Biochemist: The target is a GIY-YIG domain-containing protein: MYFVYILECVDGTYYTGITNKLRNRIRRHQQGKGAKYTRGRLPVILRYIEICSGKSEALKREYQIKKMKRGEKEYLIKMFDKERMKNSVYPKEL

The starting antibody Fv, numbered sequentially along each heavy (HC) and light (LC) chain, is: VH: QVQLVQSGAEVKKPGASVKVSCKASGYTFTLSRMNWVRQAPGQGLEWMGEIKAYDGKAYYDEKFQGRVTMTRDTSISTAYMELSRLRSDDTAVYYCARPDLISPIGLAYWGQGTTVTVSS VL: DIQMTQSPSFLSASVGDRVTITCRASQSVESYLAWYQQKPEKAPKRLIYKASTLDSGVPSRFSGSGSGTEFTLTISSLQPEDFATYYCQQDESPTRTFGQGTKLEIK

Modelled complex:
């Protein structure tokens, strides 16, 4: 199981990544041990999660999300927030 | 490249059920949500619900709750909509449709439609 | 549910006319609105998403504007191929809601 995620950086920009260990990966970003992009833009906030069955699907989806304009990413985040309030699969505290 | 190909026209009696299929190609089926929209003759578009292809969880419009069931088979990239206890006012064209994966507001891709006629 | 009301329901116009169709939401949908064109015997085609962003391949005579509860679709110079029914659709809530449609007829 792989996750595609969006972080909001301190400067308001978005970072998209993939991982099979979501909580560990987010902790590493917050500790400044994540991607170069996020190290210079801490703190980060997890805004979006999408679940994929495998790495190949997650990489394709990451590429698609990286091509989105900001408005489309904000729409994804809005819909995830609504679904998160309804869906116990996604941790509400994230 | 994206294609949504639906099953053929159906004629049903009141009280029966109908199950329409929508075979998807040209994209990764499990990354999207399939929507179902119907249109009665001479009438507007009516959203029925959507199904998340990844986990099969569906969300239905209130007016179809209890009569509609949406399913999918990921092994053949196919979504299904079943409507039970059919009435004559269920006579319509039924469309499957999905949002674009990059521009996801609205429904970018539509099937050709499936005519369902409910008559005595 | 968010109700979407289009006006007018029917519109008759001549080639070259400027045409405006209005869509009103019962509560704010922010900018999460799409416009569709549907020709007889065809599936709908999305023209505009996010209230004002034109889909690829849609002629520049089409434009959308508005936010919140009131939106417009404008055709700046009507062409014969624009004879169709037009729908708005909100995408702010988990329930997608269409307007009742505006049938555009050529005089």
């Amino acid at each position: 199981m792989y996750f595609v995620y969006i972080l909001e950086c301190v400067d308001g920009t978005y970072y998209t990544g993939i991982t099979n260990k979501l909580r560990n990966r987010i902790r590493r970003h917050q500790q400044g041990k994540g991607a170069k992009y996020t190290r210079g833009r801490l703190p980060v906030i997890l805004r979006y999660i999408e679940i994929c069955s495998g790495k190949s699907e997650a990489l394709k989806r990451e590429y698609q999300i990286k091509k989105m304009k900001r408005g489309e990413k904000e729409y994804l985040i809005k819909m995830f927030d609504k679904e998160r309030m309804k869906n116990s699969v996604y941790p509400k505290e994230l | 490249q994206v294609q949504l190909v639906q099953s053929g026209a159906e004629v049903k009696k009141p009280g029966a059920s109908v199950k329409v299929s929508c075979k998807a190609s040209g994209y990764t089926f499990t990354l999207s949500r399939m929507n179902w929209v119907r249109q009665a003759p001479g009438q507007g578009l009516e959203w029925m619900g959507e199904i998340k292809a990844y986990d099969g969880k569906a969300y239905y419009d209130e007016k179809f709750q209890g009569r509609v069931t949406m399913t999918r088979d990921t092994s053949i990239s196919t979504a299904y909509m079943e409507l039970s206890r059919l009435r004559s006012d269920d006579t319509a064209v039924y469309y499957c449709a999905r949002p674009d994966l990059i521009s996801p507001i609205g429904l970018a891709y539509w099937g050709q439609g499936t005519t369902v006629t409910v008559s005595s | 549910d968010i109700q979407m009301t289009q006006s007018p329901s029917f519109l008759s116009a001549s080639v070259g006319d400027r045409v405006t169709i209005t869509c009103r939401a019962s509560q704010s949908v922010e900018s999460y609105l799409a416009w569709y064109q549907q020709k007889p015997e065809k599936a709908p085609k999305r023209l505009i998403y996010k209230a004002s962003t034109l889909d690829s391949g849609v002629p520049s005579r089409f434009s959308g504007s508005g936010s919140g509860t009131e939106f417009t679709l404008t055709i700046s110079s009507l062409q014969p191929e624009d004879f169709a029914t037009y729908y708005c659709q909100q995408d702010e809530s988990p329930t997608r809601t269409f307007g009742q449609g505006t049938k555009l007829e050529i005089k």

Structural biologist: All structures and binding outcomes here are computed predictions, not measurements.

Biochemist: The first candidate changes I to L at HC position 105, which rests against target Y75. What is the expected outcome?

Structural biologist: Likely comparable to the start, which remains the running best. Leucine still meets target Y75, apparently serving as well, though LC D91 loses a hydrogen bond to that tyrosine.

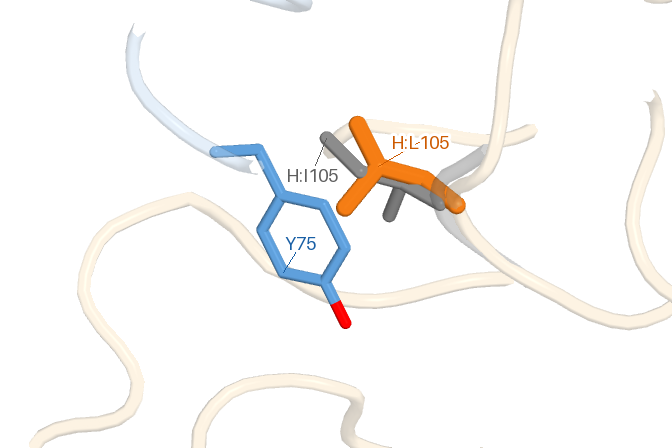
HC I to L at position 105 beside target Y75, with the old side chain gray, the new orange and target residues blue. Throughout, dashed lines are the polar contacts of just the one model drawn; the text follows the consensus of the predictions, so the two can differ.

Biochemist: LC E92 forms salt bridges with target K78 and K82, packs against K78 and makes a backbone hydrogen bond to K82. What would you anticipate from E to D at position 92?

Structural biologist: A predicted improvement, making this the running best. Only the packing disappears. The shorter acid may hold both lysines with less flexibility to lose.

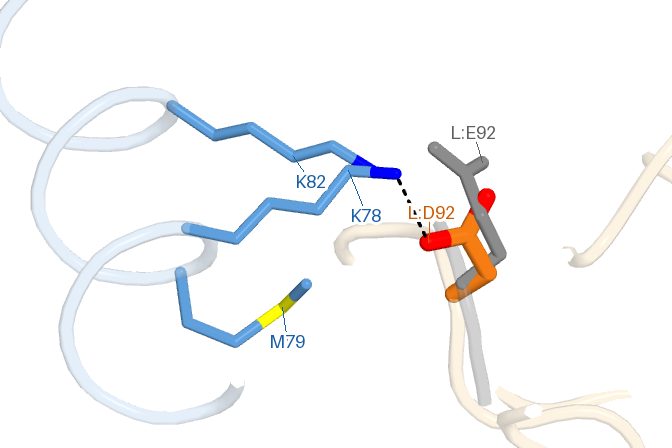
LC E to D at position 92, with target K78, M79 and K82.

Biochemist: HC T30 hydrogen-bonds to target E57. Does T to Y at position 30 make the binder stickier?

Structural biologist: No, it is predicted to be far less sticky. No reliable bound arrangement emerges, so I can only suggest that the ring is too bulky here.

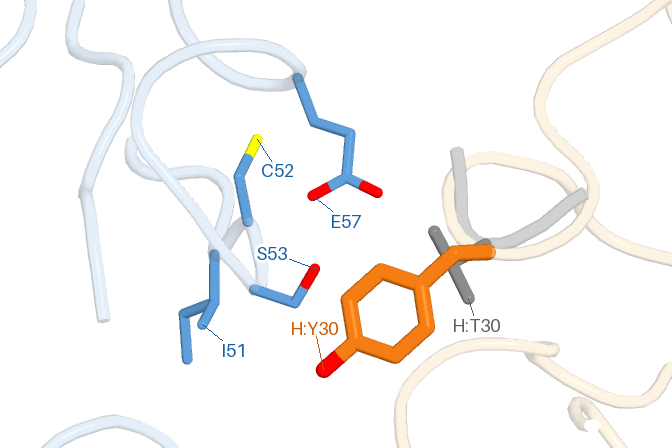
HC T to Y at position 30, with target I51, C52, S53 and E57.

Biochemist: LC Y32 lies against target Y75 and K78. Should I expect Y to L at position 32 to boost binding?

Structural biologist: No, expect a steep decline. Leucine touches the same residues, so the contacts alone don't explain it. A broad aromatic face may fit them better.

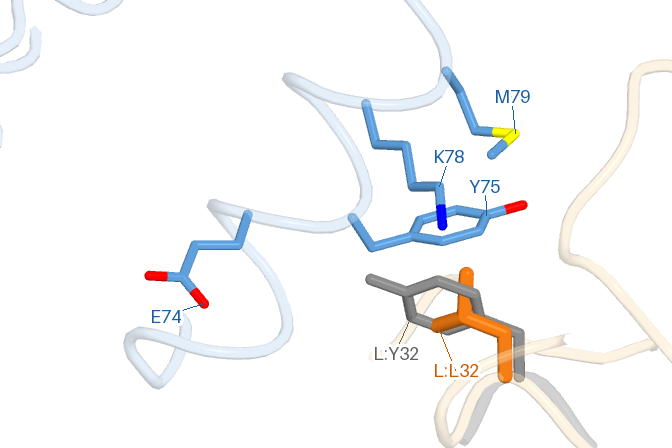
LC Y to L at position 32, with target Y75 and K78.

Biochemist: HC Y54 covers target I51, C52 and S53. Does Y to G at position 54 improve or worsen binding?

Structural biologist: It worsens predicted binding. Glycine makes no lasting contact, probably leaving this strand end uncovered. Elsewhere, LC P94 gains contact with target K82, while HC T28 leaves target E57.

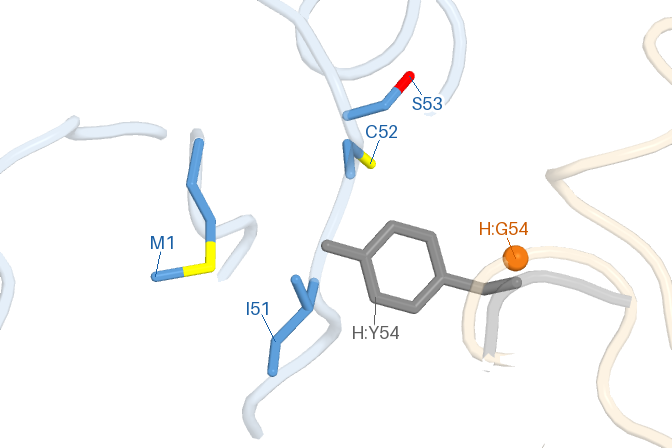
HC Y to G at position 54, with target I51, C52 and S53.

Biochemist: HC I102 nestles against target Q64 and M68. How does I to F at position 102 compare with the running best?

Structural biologist: Binding is expected to be impaired. Phenylalanine touches target Q64 and K67 but loses M68, suggesting that the ring fits poorly beside that methionine.

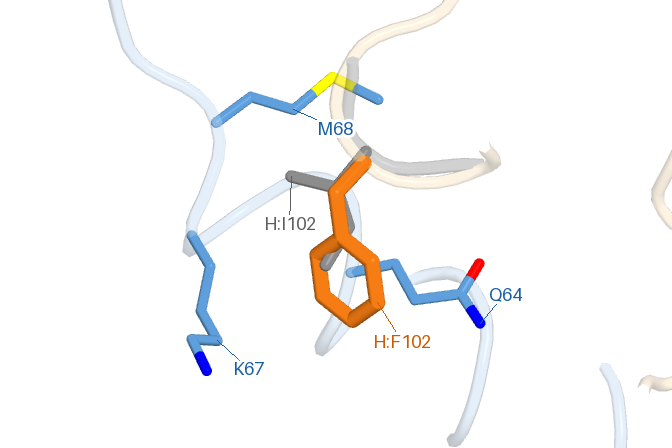
HC I to F at position 102, with target Q64, K67 and M68.

Biochemist: HC K52 forms a salt bridge with target E83. What would you anticipate from K to R at position 52?

Structural biologist: Better predicted binding, so it joins LC D92 in the running best. Arginine keeps the bridge and adds a hydrogen bond to target Y90, plausibly because its guanidinium group can span two partners.

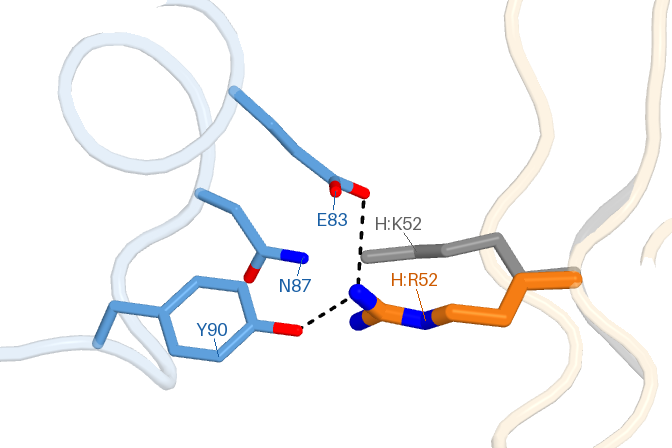
HC K to R at position 52, with target E83, N87 and Y90.

Biochemist: HC L31 leans on target R61. Does L to F at position 31 make the binder stickier?

Structural biologist: No, it is modelled as about equally sticky, so leucine stays. The ring reaches target E57, K60, R61 and Q64. However, HC T28 and T30 lose target E57, and LC K50 loses packing against target E72, perhaps cancelling the gain.

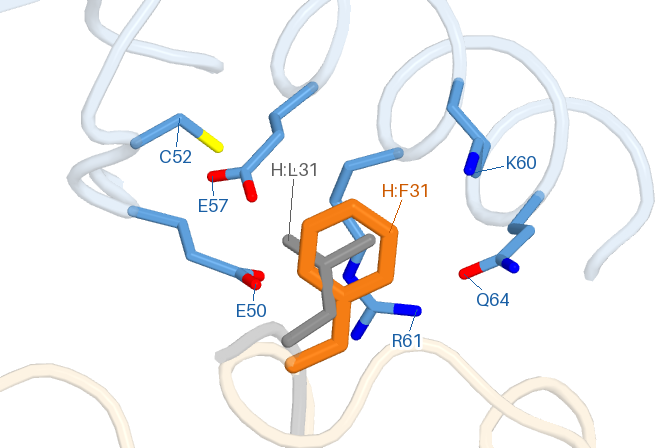
HC L to F at position 31, with target E57, K60, R61 and Q64.

Biochemist: HC Y54 currently touches target I51 and C52. Should I expect a boost from Y to N at position 54?

Structural biologist: No, expect a decline. Asparagine hydrogen-bonds to the backbone of target I51, which apparently cannot repay the lost nonpolar packing.

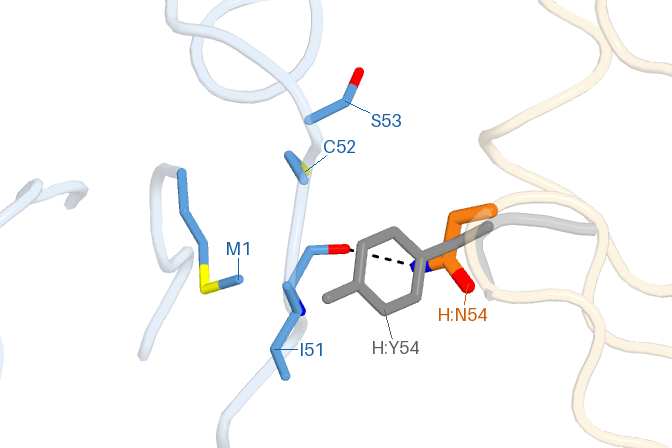
HC Y to N at position 54, with target I51, C52 and S53.

Biochemist: Does L to V at HC position 31, where leucine meets target R61, improve or worsen binding?

Structural biologist: The prediction is worse. Valine touches target E57 instead. Leucine and phenylalanine both reach R61, so valine may simply be too short.

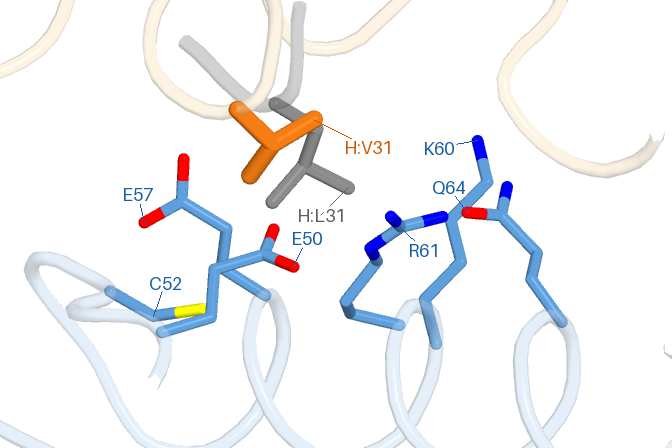
HC L to V at position 31, with target E57 and R61.

Biochemist: LC P94 sits against target K82. What is the expected outcome of P to R at position 94?

Structural biologist: Likely impaired relative to the running best. Arginine only grazes target K82, E83 and K86, and LC K50 loses packing against target E72. Proline's rigidity may support the loop, and the nearby lysines may disfavor another positive charge.

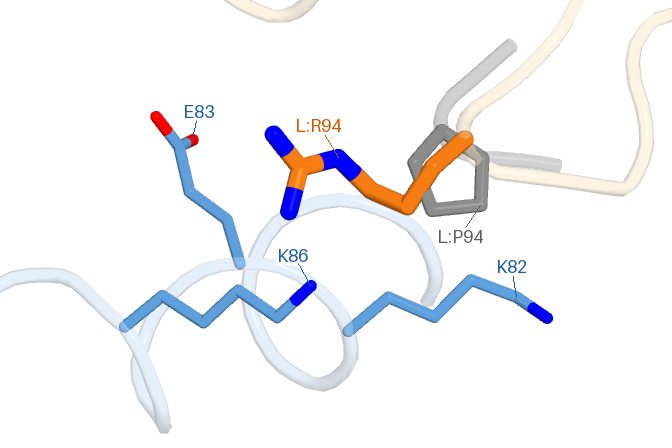
LC P to R at position 94, with target K82, E83 and K86.

Biochemist: HC I102 now contacts target Q64, K67 and M68. What would you anticipate from I to T at position 102?

Structural biologist: A large predicted decline, with the complex too uncertain to assign contacts. Threonine is probably too small and polar for this patch.

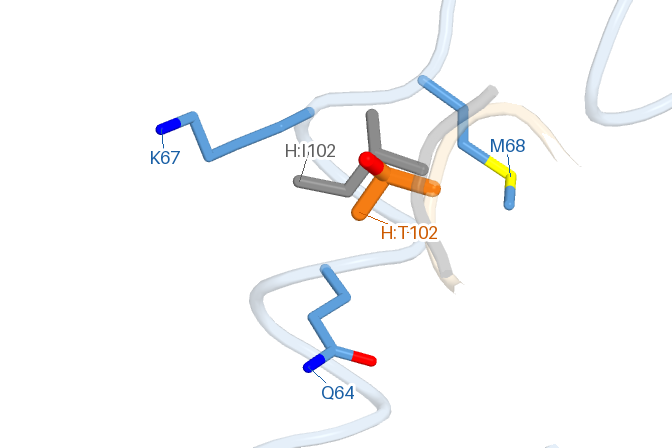
HC I to T at position 102, with target Q64, K67 and M68.

Biochemist: LC Y32 presses against target Y75. Does Y to M at position 32 make the binder stickier?

Structural biologist: No, far less sticky in the prediction, which gives no dependable placement. Together with leucine, this suggests that hydrophobicity alone cannot replace the tyrosine ring.

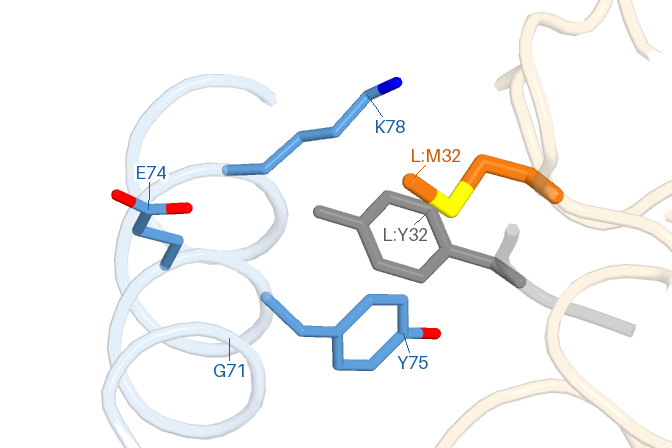
LC Y to M at position 32, with target Y75 and K78.

Biochemist: Should I expect a boost from Y to V at HC position 54, where tyrosine meets target I51 and C52?

Structural biologist: Yes, a large boost is predicted, and this candidate becomes the running best. Valine contacts target I51, C52 and S53. Target E57 gains contact with HC L31 while losing HC T28 and T30. A compact, branched hydrophobe may fit this strand more snugly than tyrosine, while supplying packing that glycine and asparagine lack.

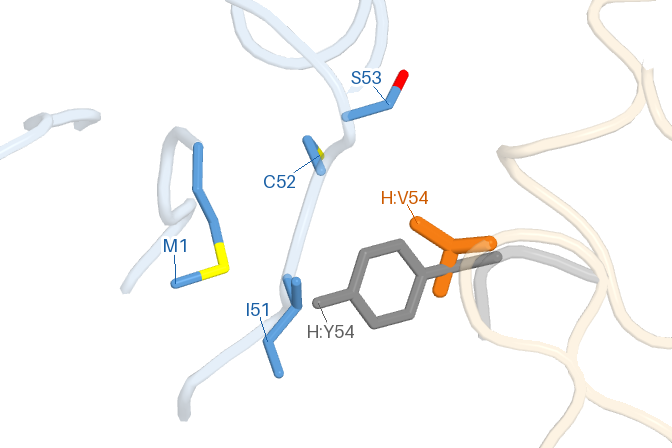
HC Y to V at position 54, with target I51, C52 and S53.

Biochemist: HC R33 makes a salt bridge with target E83. Does R to H at position 33 improve or worsen binding?

Structural biologist: It greatly worsens predicted binding. Histidine finds no stable partner, and HC Y59 loses its contacts with target E83 and N87. Shorter and mostly neutral, histidine probably cannot sustain this polar network.

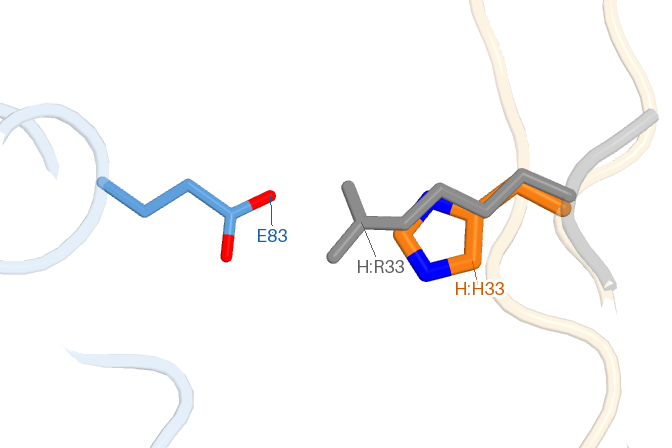
HC R to H at position 33, with target E83.

Biochemist: LC K50 touches target G71 and pairs with the charge of target E72. What is expected from K to R at position 50?

Structural biologist: Likely comparable to the running best, so lysine stays. Arginine keeps both interactions and adds packing against E72, while HC V54 loses target I51 and S53. Either positive side chain seems adequate.

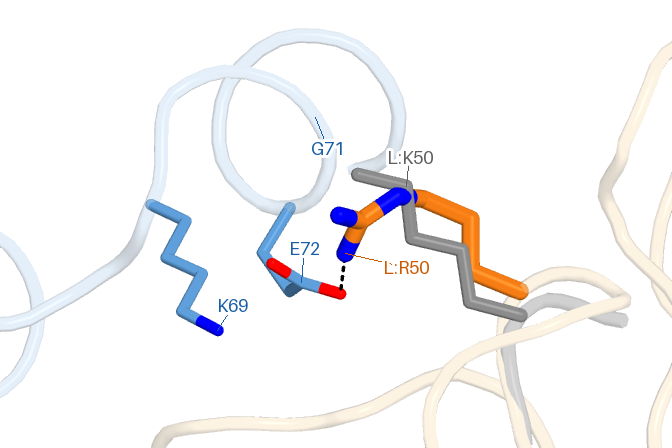
LC K to R at position 50, with target G71 and E72.

Biochemist: LC S93 only brushes target M79 and K82. What would you anticipate from S to R at position 93?

Structural biologist: A decline in predicted binding. Arginine puts positive charge beside target K82. Repulsion probably outweighs the added packing of LC P94 against K82 and a new hydrogen bond from LC R96 to target Y75.

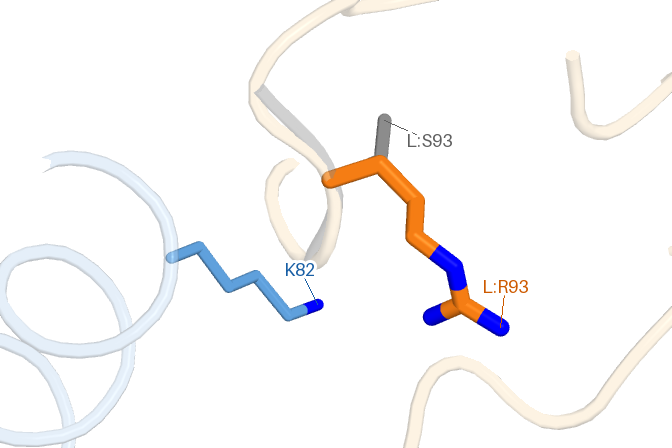
LC S to R at position 93, with target K82.

Biochemist: Which candidate is best overall?

Structural biologist: The one combining E to D at LC position 92, K to R at HC position 52 and Y to V at HC position 54. Its interface is confidently modelled, and its predicted binding is far better than the start's.

Its sequence is: VH: QVQLVQSGAEVKKPGASVKVSCKASGYTFTLSRMNWVRQAPGQGLEWMGEIRAVDGKAYYDEKFQGRVTMTRDTSISTAYMELSRLRSDDTAVYYCARPDLISPIGLAYWGQGTTVTVSS VL: DIQMTQSPSFLSASVGDRVTITCRASQSVESYLAWYQQKPEKAPKRLIYKASTLDSGVPSRFSGSGSGTEFTLTISSLQPEDFATYYCQQDDSPTRTFGQGTKLEIK

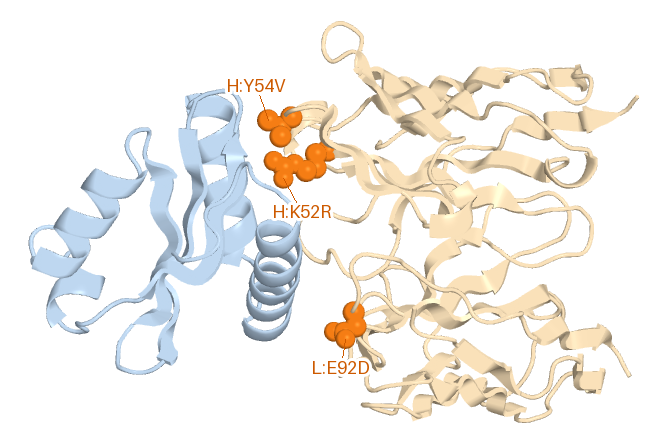
The final complex, with the target pale blue, the binder pale orange and the changed side chains as orange spheres.

Biochemist: What does this target want from a binder?

Structural biologist: The predictions favor closely fitted nonpolar side chains: compact valine at HC 54 against target I51 to S53, isoleucine at HC 102 against target Q64, K67 and M68, and enough length at HC 31 to reach target R61. Around target Y75, they favor tyrosine at LC 32 and accept isoleucine or leucine at HC 105.

They also favor complementary charges: arginines at HC 33 and 52 for target E83, aspartate at LC 92 for target K78 and K82, and lysine or arginine at LC 50 for target E72.

They disfavor arginine at LC 93 or 94 near target K82, a bulky tyrosine at HC 30, histidine at HC 33, and glycine or asparagine at HC 54. Shape appears to matter alongside hydrophobicity, since LC 32 fares poorly without its ring, while HC 102 fares poorly with either a ring or a small polar side chain.